The surface that this binder has to cover is mostly helical, with isoleucines and an alanine set among tyrosines, glutamates and lysines. Beside it runs the chain's C-terminal end, a short loop that carries an arginine and a last tyrosine. The target is the ATP-cone domain-containing protein from Clostridiaceae, and the stretch studied here may be only one domain of it. ATP-cone domains are best known as nucleotide-binding regulatory modules.

Target: MKIIKKDGRIQDLEVEKIKNSIWGASKDSNTIINESDLKILTNRVIKIVTEIRGRDGITSSYEVQAIIIESLYKDGFKRIANAYLRY

The binder is an antibody Fv, a heavy-chain and a light-chain variable domain. H: and L: mark their residues, numbered sequentially along each chain; residues without a prefix belong to the target.

Starting binder: VH: EVQLLESGGGLVQPGGSLRLSCAASGFTGYLFEMAWVRQAPGKGLEWVSRIFPIAGTTHYADSVKGRFTISRDNSKNTLYLQMNSLRAEDTAVYYCAGTQLKLSPESSKLEITGSDHWGQGTLVTVSS VL: DIQMTQSPSSLSASVGDRVTITCRASQSEIYFFAWYQQKPGKAPKLLIYKASILHTGVPSRFSGSGSGTEFSLTISGLQPDDFATYYCQQHDFEPSTFGQGTKVEIK

Predicted structure:
Amino acid sequence: MKIIKKDGRIQDLEVEKIKNSIWGASKDSNTIINESDLKILTNRVIKIVTEIRGRDGITSSYEVQAIIIESLYKDGFKRIANAYLRY
Amino acid sequence: EVQLLESGGGLVQPGGSLRLSCAASGFTGYLFEMAWVRQAPGKGLEWVSRIFPIAGTTHYADSVKGRFTISRDNSKNTLYLQMNSLRAEDTAVYYCAGTQLKLSPESSKLEITGSDHWGQGTLVTVSS
Amino acid sequence: DIQMTQSPSSLSASVGDRVTITCRASQSEIYFFAWYQQKPGKAPKLLIYKASILHTGVPSRFSGSGSGTEFSLTISGLQPDDFATYYCQQHDFEPSTFGQGTKVEIK
């Protein structure tokens, strides 16, 4: 799976960057997310991106962030989701 | 340009069912949220239901929960509202509304602007 | 649910007037707050989002302010096109809720 970055460069999609992004948003919102929920959420994001683009497809940083926000809302982490939108 | 077109309104008896459609076209960005908002004659706006199109997560106002179902057909880019057990108080113009997720030029972060795209509405009348 | 209470319910004003409409939320921590304009027989039109940011194409005579539980919409130099009903909305918490509306009428 490849990802188009905001600057137009193409890189491999790194699961750890998704996890770290969610962890950072958790800190920014003062909302505790445990490691188990973080892993489940990260894996769901990867699953959804793969379903949309295929295993060998190309996604974008904006698409991945939108899927993270939707997945956080689904799991009841609305304050964490809002941290992506409130900067 | 995003265009939303509702259809399926009409006259129905209490206890009846009706299915509204909202055809969406012209998306140039990521469609973040689609919603139904209704307005009874001479009254204000009432949010009814919304869906996050990709995750499929749905939410409902208490007044319609258990009676109405929002759904989306990804292949046709069409939003639906299945309305069952209709009551006289469900009489309203039903609007389809949508929000694109955009990059903010000021902050270079993703932004939601509220419901920035609306259809023209479709009238549902529930009367004996 | 978050109740959104607009004040006044209606007002009469003349072209050129400055008018202010307020909206109070029953809870704080509302960040996603919008104002809409609606004319009879038409769909609502977004005016202001995030309490104070003008939506694209909206005239600069419209402004929004507020945070927490109290928000306002101001029209400076009212024009004939501005006689309409105005709604506030929070879309931070489910269910999203609208105020009851404020009708601005010609005096």

Structures and outcomes alike are computed, not measured: what each mutation does is inferred from how a predicted complex looks at its interface. For the starting binder the prediction does not settle on a believable arrangement, so its contacts cannot be read. It is the first current lead.

## Step 1: H:Ile54→Arg with L:Glu29→Asp

H:Ile54→Arg falls in the second heavy-chain loop (CDR-H2), and L:Glu29→Asp in the first light-chain loop (CDR-L1). The double variant is built from the current lead; toward the target, it is predicted to be the weaker binder. The lead stays as it is. The first mutation swaps a greasy side chain for a long, positively charged one, and the second shortens an acid while keeping its charge. Neither the old nor the new complex is placed reliably, so no contact explains the result.

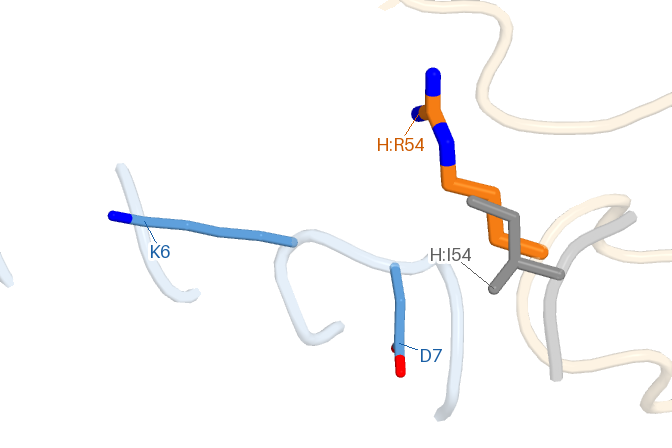
H:Ile54→Arg, with the old side chain gray, the new one orange and target residues Lys6 and Asp7 blue; the old binder is laid onto the new pose. These views use one predicted model apiece and draw its polar contacts as dashes; the text goes by what most predictions agree on, which may be fewer bonds.

## Step 2: H:Pro53→Glu with L:Glu29→Ala

H:Pro53→Glu places an acid in CDR-H2, next to position 54, and L:Glu29→Ala removes one from CDR-L1. The pair is predicted to weaken binding, and the current lead is kept. A rigid, uncharged residue becomes flexible and negative on one chain, while the other chain loses a negative charge. With no dependable pose before or after, the two effects can be neither separated nor traced to a target residue.

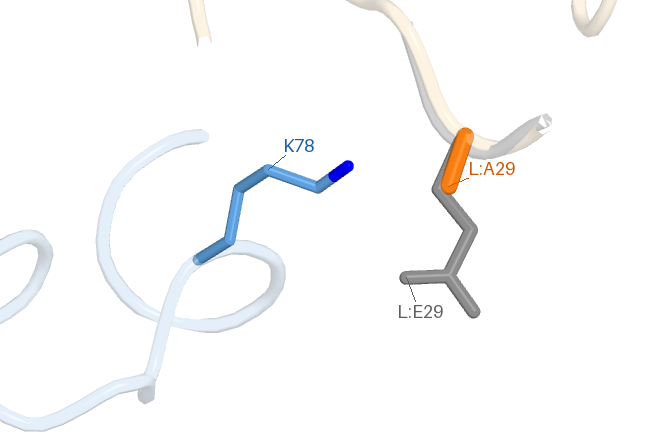
L:Glu29→Ala, shown with target residue Lys78 and the old binder laid onto the new pose.

## Step 3: H:Ser104→Met with H:Ser107→Thr

Both mutations sit in the long third heavy-chain loop (CDR-H3). With H:Ser104→Met and H:Ser107→Thr installed, the binder is expected to prove inferior, and the current lead does not change. Methionine trades a small polar side chain for a long greasy one; threonine keeps the hydroxyl and adds a methyl group. The loop's position on the target is still unsettled, so the contacts offer no reason.

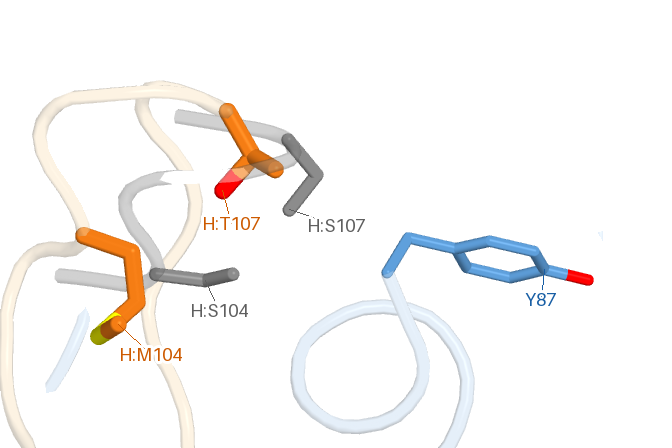
H:Ser104→Met and H:Ser107→Thr, shown with target residue Tyr87.

## Step 4: L:Asp92→Ser

This single mutation lies in the third light-chain loop (CDR-L3). Introduced into the binder, L:Asp92→Ser gives a predicted affinity that is compromised, so the current lead keeps its aspartate. Serine is still polar but has no charge. That loss may matter against a target with several lysines and arginines, though no reliable contact is available here to confirm it.

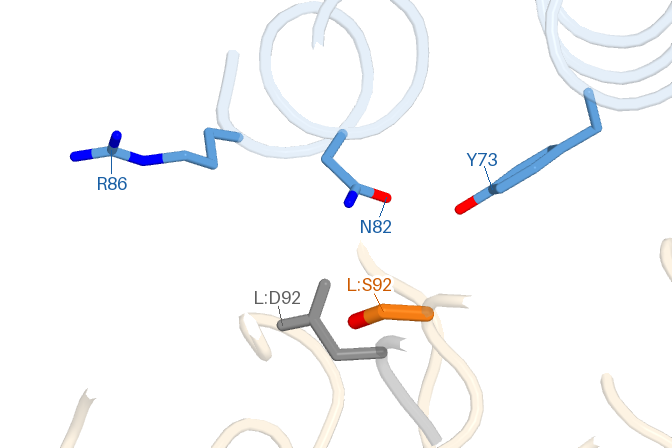
L:Asp92→Ser, shown with target residues Tyr73, Asn82 and Arg86.

## Step 5: H:Ile54→Tyr with H:Ala55→Val

These neighbors in CDR-H2 change together: H:Ile54→Tyr and H:Ala55→Val. Built from the current lead, the variant is predicted to be the stronger binder toward the target, by a wide margin, and it becomes the current lead. The binder now has a readable position. H:Tyr54 lies against Ile52, and H:Val55 rests on Glu70. A likely reason is that the two larger side chains bury more surface than the old pair, but nothing here shows how much each contributes.

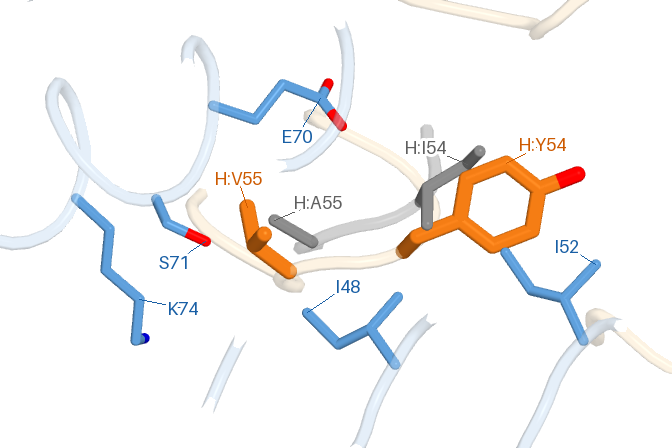
H:Ile54→Tyr and H:Ala55→Val, shown with target residues Ile48, Ile52, Glu70, Ser71 and Lys74.

## Step 6: H:Tyr54→Ala with L:Tyr31→Asp

H:Tyr54→Ala cuts a CDR-H2 side chain down to a methyl group, and L:Tyr31→Asp puts an acid in CDR-L1. Together they are predicted to weaken binding sharply, and the current lead stays. H:Tyr54 had covered Ile52; H:Ala54 meets Ile67 instead. L:Tyr31 had lain against Arg86, whereas L:Asp31 sits on Tyr87 and hydrogen-bonds to it. Elsewhere, H:Phe52 leaves Tyr73, and the backbone of L:Asp92 loses its hydrogen bond to Lys78. The loss of tyrosine's broad ring at H:54 is a plausible cause, but the paired change prevents a firm assignment.

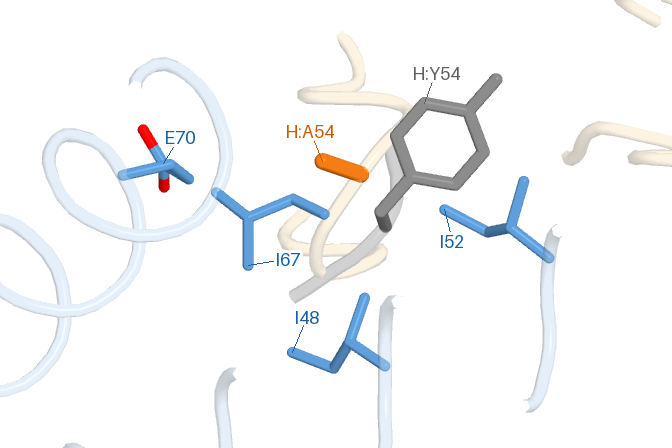
H:Tyr54→Ala, shown with target residues Ile48, Ile52, Ile67 and Glu70.

## Step 7: H:Tyr30→Arg

The mutation H:Tyr30→Arg is in the first heavy-chain loop (CDR-H1). With it installed, the binder is expected to prove superior, and it becomes the current lead. Position 30 itself does not explain this: H:Tyr30 touched Ala66, Ile67 and Glu70 and hydrogen-bonded to Glu70, while H:Arg30 only grazes Ile52. The gains are at other residues. H:Phe32 now covers Ala66, and H:Glu111 forms a salt bridge with Arg86. These may make up for the local loss.

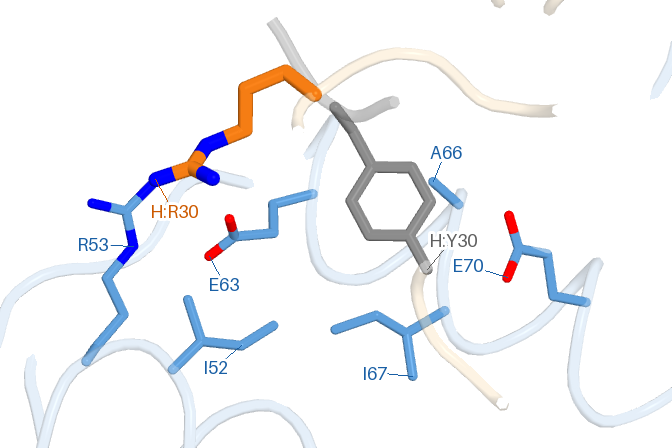
H:Tyr30→Arg, shown with target residues Ile52, Arg53, Glu63, Ala66, Ile67 and Glu70.

## Step 8: H:Leu101→Tyr with H:Ser104→Asn

Both mutations are in CDR-H3. Introduced together, H:Leu101→Tyr and H:Ser104→Asn give a predicted affinity that is compromised, and the current lead remains. H:Leu101 rested on Ala66; H:Tyr101 keeps that contact, adds Tyr62, and gains a backbone hydrogen bond to Tyr62. H:Ser104 had grazed Arg86, but H:Asn104 finds no lasting partner. The whole binder shifts, and H:Phe32 gives up Ala66, Ile69 and Glu70. New contacts from H:Arg30 to Tyr62 and from H:Gly56 and H:Thr57 to Glu70 and Lys74 do not offset this. The bulkier ring may be forcing the shift, though the asparagine could also play a part.

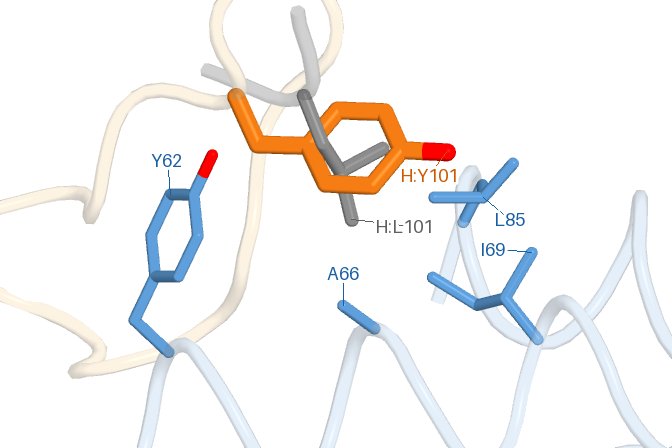
H:Leu101→Tyr, shown with target residues Tyr62, Ala66, Ile69 and Leu85.

## Step 9: H:Leu101→Phe

Here position 101 of CDR-H3 changes alone. The H:Leu101→Phe variant is built from the current lead; toward the target, it is predicted to be much the weaker binder, and the leucine stays. The new ring touches more than the leucine did, reaching Tyr62 and Ile69 as well as Ala66. Other parts of the binder pay for it: H:Phe32 leaves Glu70 and Tyr73, and H:Val55 leaves Ile48. New contacts from H:Ser108 to Lys6 and H:Lys109 to Tyr87, and a salt bridge from L:Asp92 to Arg86, do not compensate. The larger side chain probably disturbs its neighbors' fit.

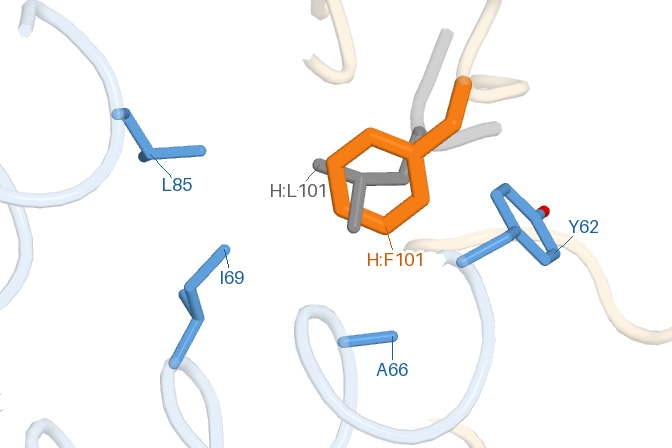
H:Leu101→Phe, shown with target residues Tyr62, Ala66, Ile69 and Leu85.

## Step 10: H:Tyr54→His with L:Asp92→Glu

H:Tyr54→His is in CDR-H2, and L:Asp92→Glu lengthens an acid in CDR-L3. The pair is predicted to weaken binding, and the current lead is retained. In that lead, H:Tyr54 covers Ile52, Glu63, Ala66, Ile67 and Glu70, and its backbone hydrogen-bonds to Glu70. H:His54 keeps the backbone bond and adds another hydrogen bond to Glu70, but it no longer reaches Glu63 or Ala66. L:Asp92 held Lys78 through both a backbone hydrogen bond and a salt bridge; L:Glu92 pairs with Arg86 instead. The smaller ring and the abandoned lysine are both possible causes.

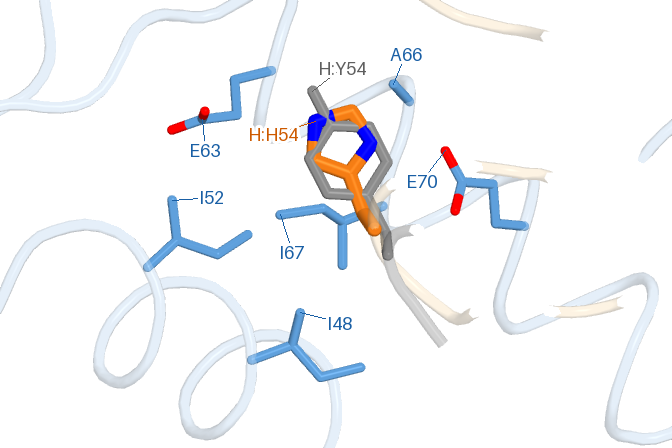
H:Tyr54→His, shown with target residues Ile48, Ile52, Glu63, Ala66, Ile67 and Glu70.

## Step 11: H:Leu103→Gln with L:Tyr31→Leu

H:Leu103→Gln is in CDR-H3 and L:Tyr31→Leu in CDR-L1. With both installed, the binder is expected to prove superior, and it becomes the current lead. H:Leu103 lay against Tyr62; H:Gln103 keeps that contact, adds a hydrogen bond to Tyr62 and extends over Lys6. L:Leu31 stays on Tyr87, as the tyrosine did. H:Ser104 also gains a hydrogen bond to Arg86. A polar side chain plausibly suits the edge formed by Tyr62 and Lys6, though the pair's benefit cannot be divided.

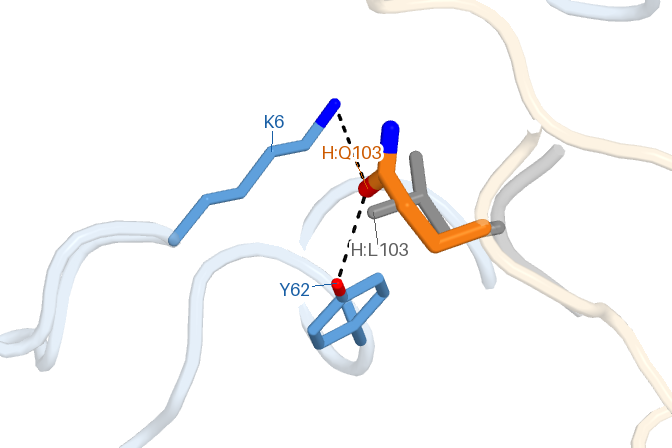
H:Leu103→Gln, shown with target residues Lys6 and Tyr62.

## Step 12: H:Leu101→Phe with L:Phe93→Leu

H:Leu101→Phe returns in CDR-H3, now on the new lead and joined by L:Phe93→Leu in CDR-L3. Together they give a predicted affinity that is badly compromised, so the current lead stands. H:Phe101 keeps Ala66 and adds Ile69, and the backbone of H:Ser108 gains a hydrogen bond to Gln65, but H:Phe32 comes away from Ala66. At L:93, both side chains only skim Lys78. Crowding by the new ring is again a reasonable reading, with the paired change leaving some doubt.

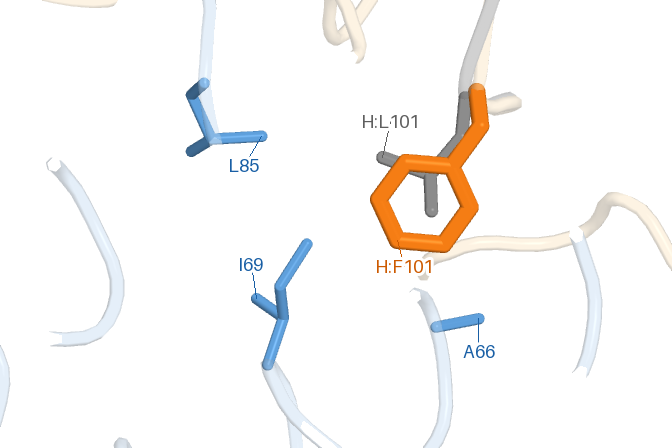
H:Leu101→Phe, shown with target residues Ala66, Ile69 and Leu85.

## Step 13: H:Pro53→Ala with L:Phe93→Leu

H:Pro53→Ala is in CDR-H2, and L:Phe93→Leu appears again in CDR-L3. The variant is built from the current lead; toward the target, it is predicted to be neither stronger nor weaker, and the lead is left unchanged. H:Pro53 just brushes Glu70, while the backbone of H:Ala53 hydrogen-bonds to it. L:Leu93 skims Lys78 as the phenylalanine did. Both positions seem to lie at the margin of the interface, which would fit so small an effect.

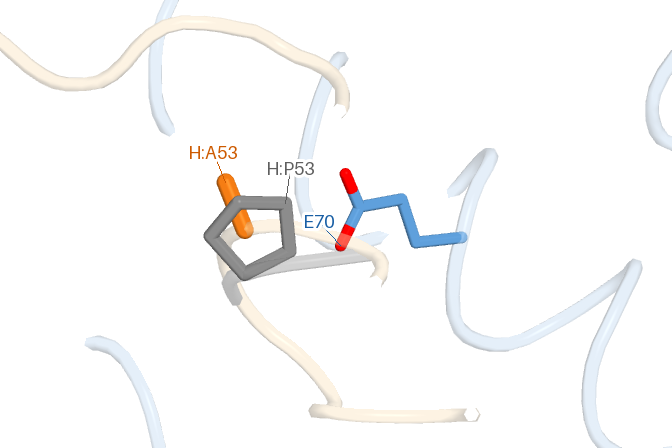
H:Pro53→Ala, shown with target residue Glu70.

## Step 14: H:Leu101→Phe

The same CDR-H3 mutation is now made alone on the current lead. H:Leu101→Phe is predicted to weaken binding, and the leucine is kept. H:Phe101 touches Tyr62 and Ile69 in addition to Ala66. Meanwhile H:Arg30 moves from Ile52 to Tyr62, and H:Phe32 loses both Ala66 and Ile69. The extra bulk seems to gain contacts for itself at the expense of H:Phe32.

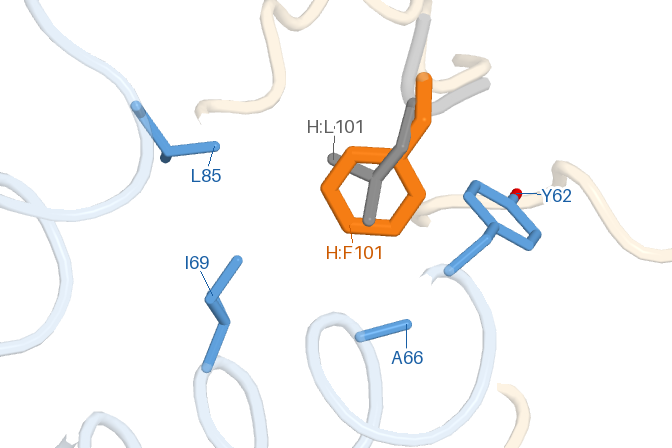
H:Leu101→Phe on the current lead, shown with target residues Tyr62, Ala66, Ile69 and Leu85.

## Step 15: H:Tyr54→Phe with L:Phe93→Thr

H:Tyr54→Phe removes only a hydroxyl in CDR-H2, while L:Phe93→Thr replaces a ring with a small polar side chain in CDR-L3. With both installed, the binder is expected to prove inferior, and the current lead holds. H:Phe54 keeps every contact the tyrosine made, including the backbone hydrogen bond to Glu70. L:Thr93 loses its light touch on Lys78, and H:Lys109 leaves Tyr84, while H:Leu101 gains Ile69. The missing hydroxyl may matter beside polar Glu63 and Glu70, but the listed contacts do not settle which mutation is at fault.

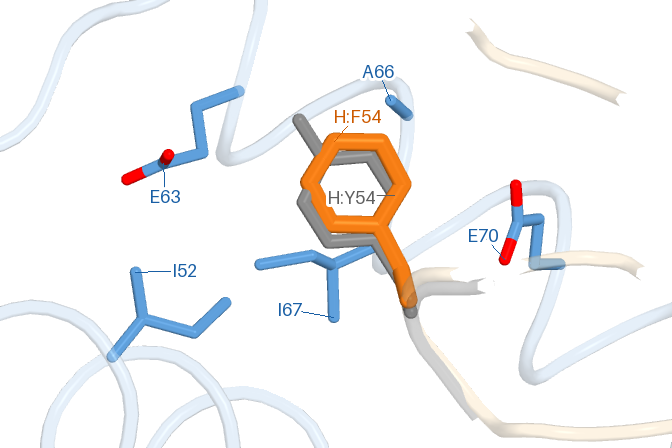
H:Tyr54→Phe, shown with target residues Ile52, Glu63, Ala66, Ile67 and Glu70.

## The resulting design

The best design is the lead from step 11. It carries H:Tyr30→Arg, H:Ile54→Tyr, H:Ala55→Val, H:Leu103→Gln and L:Tyr31→Leu. It is predicted to bind far better than the starting binder, and its modelled interface is well defined.

Best design: VH: EVQLLESGGGLVQPGGSLRLSCAASGFTGRLFEMAWVRQAPGKGLEWVSRIFPYVGTTHYADSVKGRFTISRDNSKNTLYLQMNSLRAEDTAVYYCAGTQLKQSPESSKLEITGSDHWGQGTLVTVSS VL: DIQMTQSPSSLSASVGDRVTITCRASQSEILFFAWYQQKPGKAPKLLIYKASILHTGVPSRFSGSGSGTEFSLTISGLQPDDFATYYCQQHDFEPSTFGQGTKVEIK

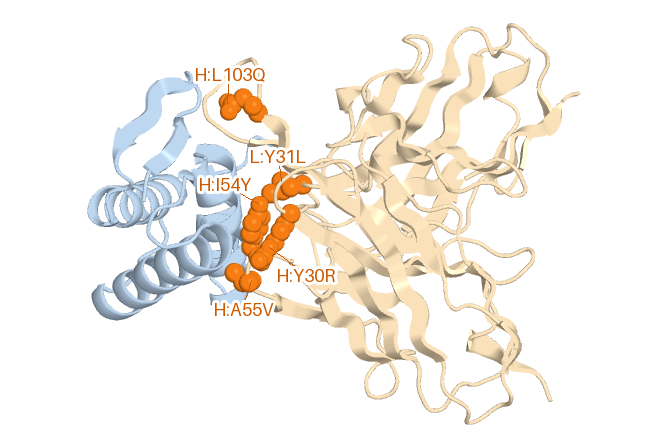
The whole complex, with the target pale blue, the binder pale orange and the side chains that differ from the start as orange spheres.

## What this target wants

The predictions favor a greasy, well-fitted center with polar and charged contacts around it. At the center, H:54 wants a tyrosine to cover Ile52, Glu63, Ala66, Ile67 and Glu70. Alanine, histidine and phenylalanine all fare worse there, though each was tried with a second mutation. Beside it, H:Val55 rests on Ile48, Glu70, Ser71 and Lys74, but its own share of the gain is untested.

H:101 gives the clearest lesson. It wants leucine, because phenylalanine loses even when it is the only change, and tyrosine loses in a pair. Both rings make more contacts at that position, yet H:Phe32 repeatedly loses some of its own. A larger side chain is therefore not a better one where its neighbors are already well placed.

Around the center, arginine is favored over tyrosine at H:30, although its own contacts do not show why. Glutamine at H:103 suits Tyr62 and Lys6, and leucine at L:31 keeps its hold on Tyr87; those two are credited only together. Aspartate looks best at L:92, where it holds Lys78. Serine is worse there on its own, and glutamate is worse in a pair.

The C-terminal loop offers Arg86, which H:Glu106 meets with a salt bridge, and backbone that H:Leu110 and the side chain of L:Lys50 can hydrogen-bond. L:Lys50 also brings a positive charge close to Arg86, so more positive charge there looks unwise. H:53 and L:93 appear more forgiving, since alanine and leucine there together change nothing. What to avoid, on these predictions, is shrinking the ring at H:54, enlarging H:101, or giving up the acid at L:92.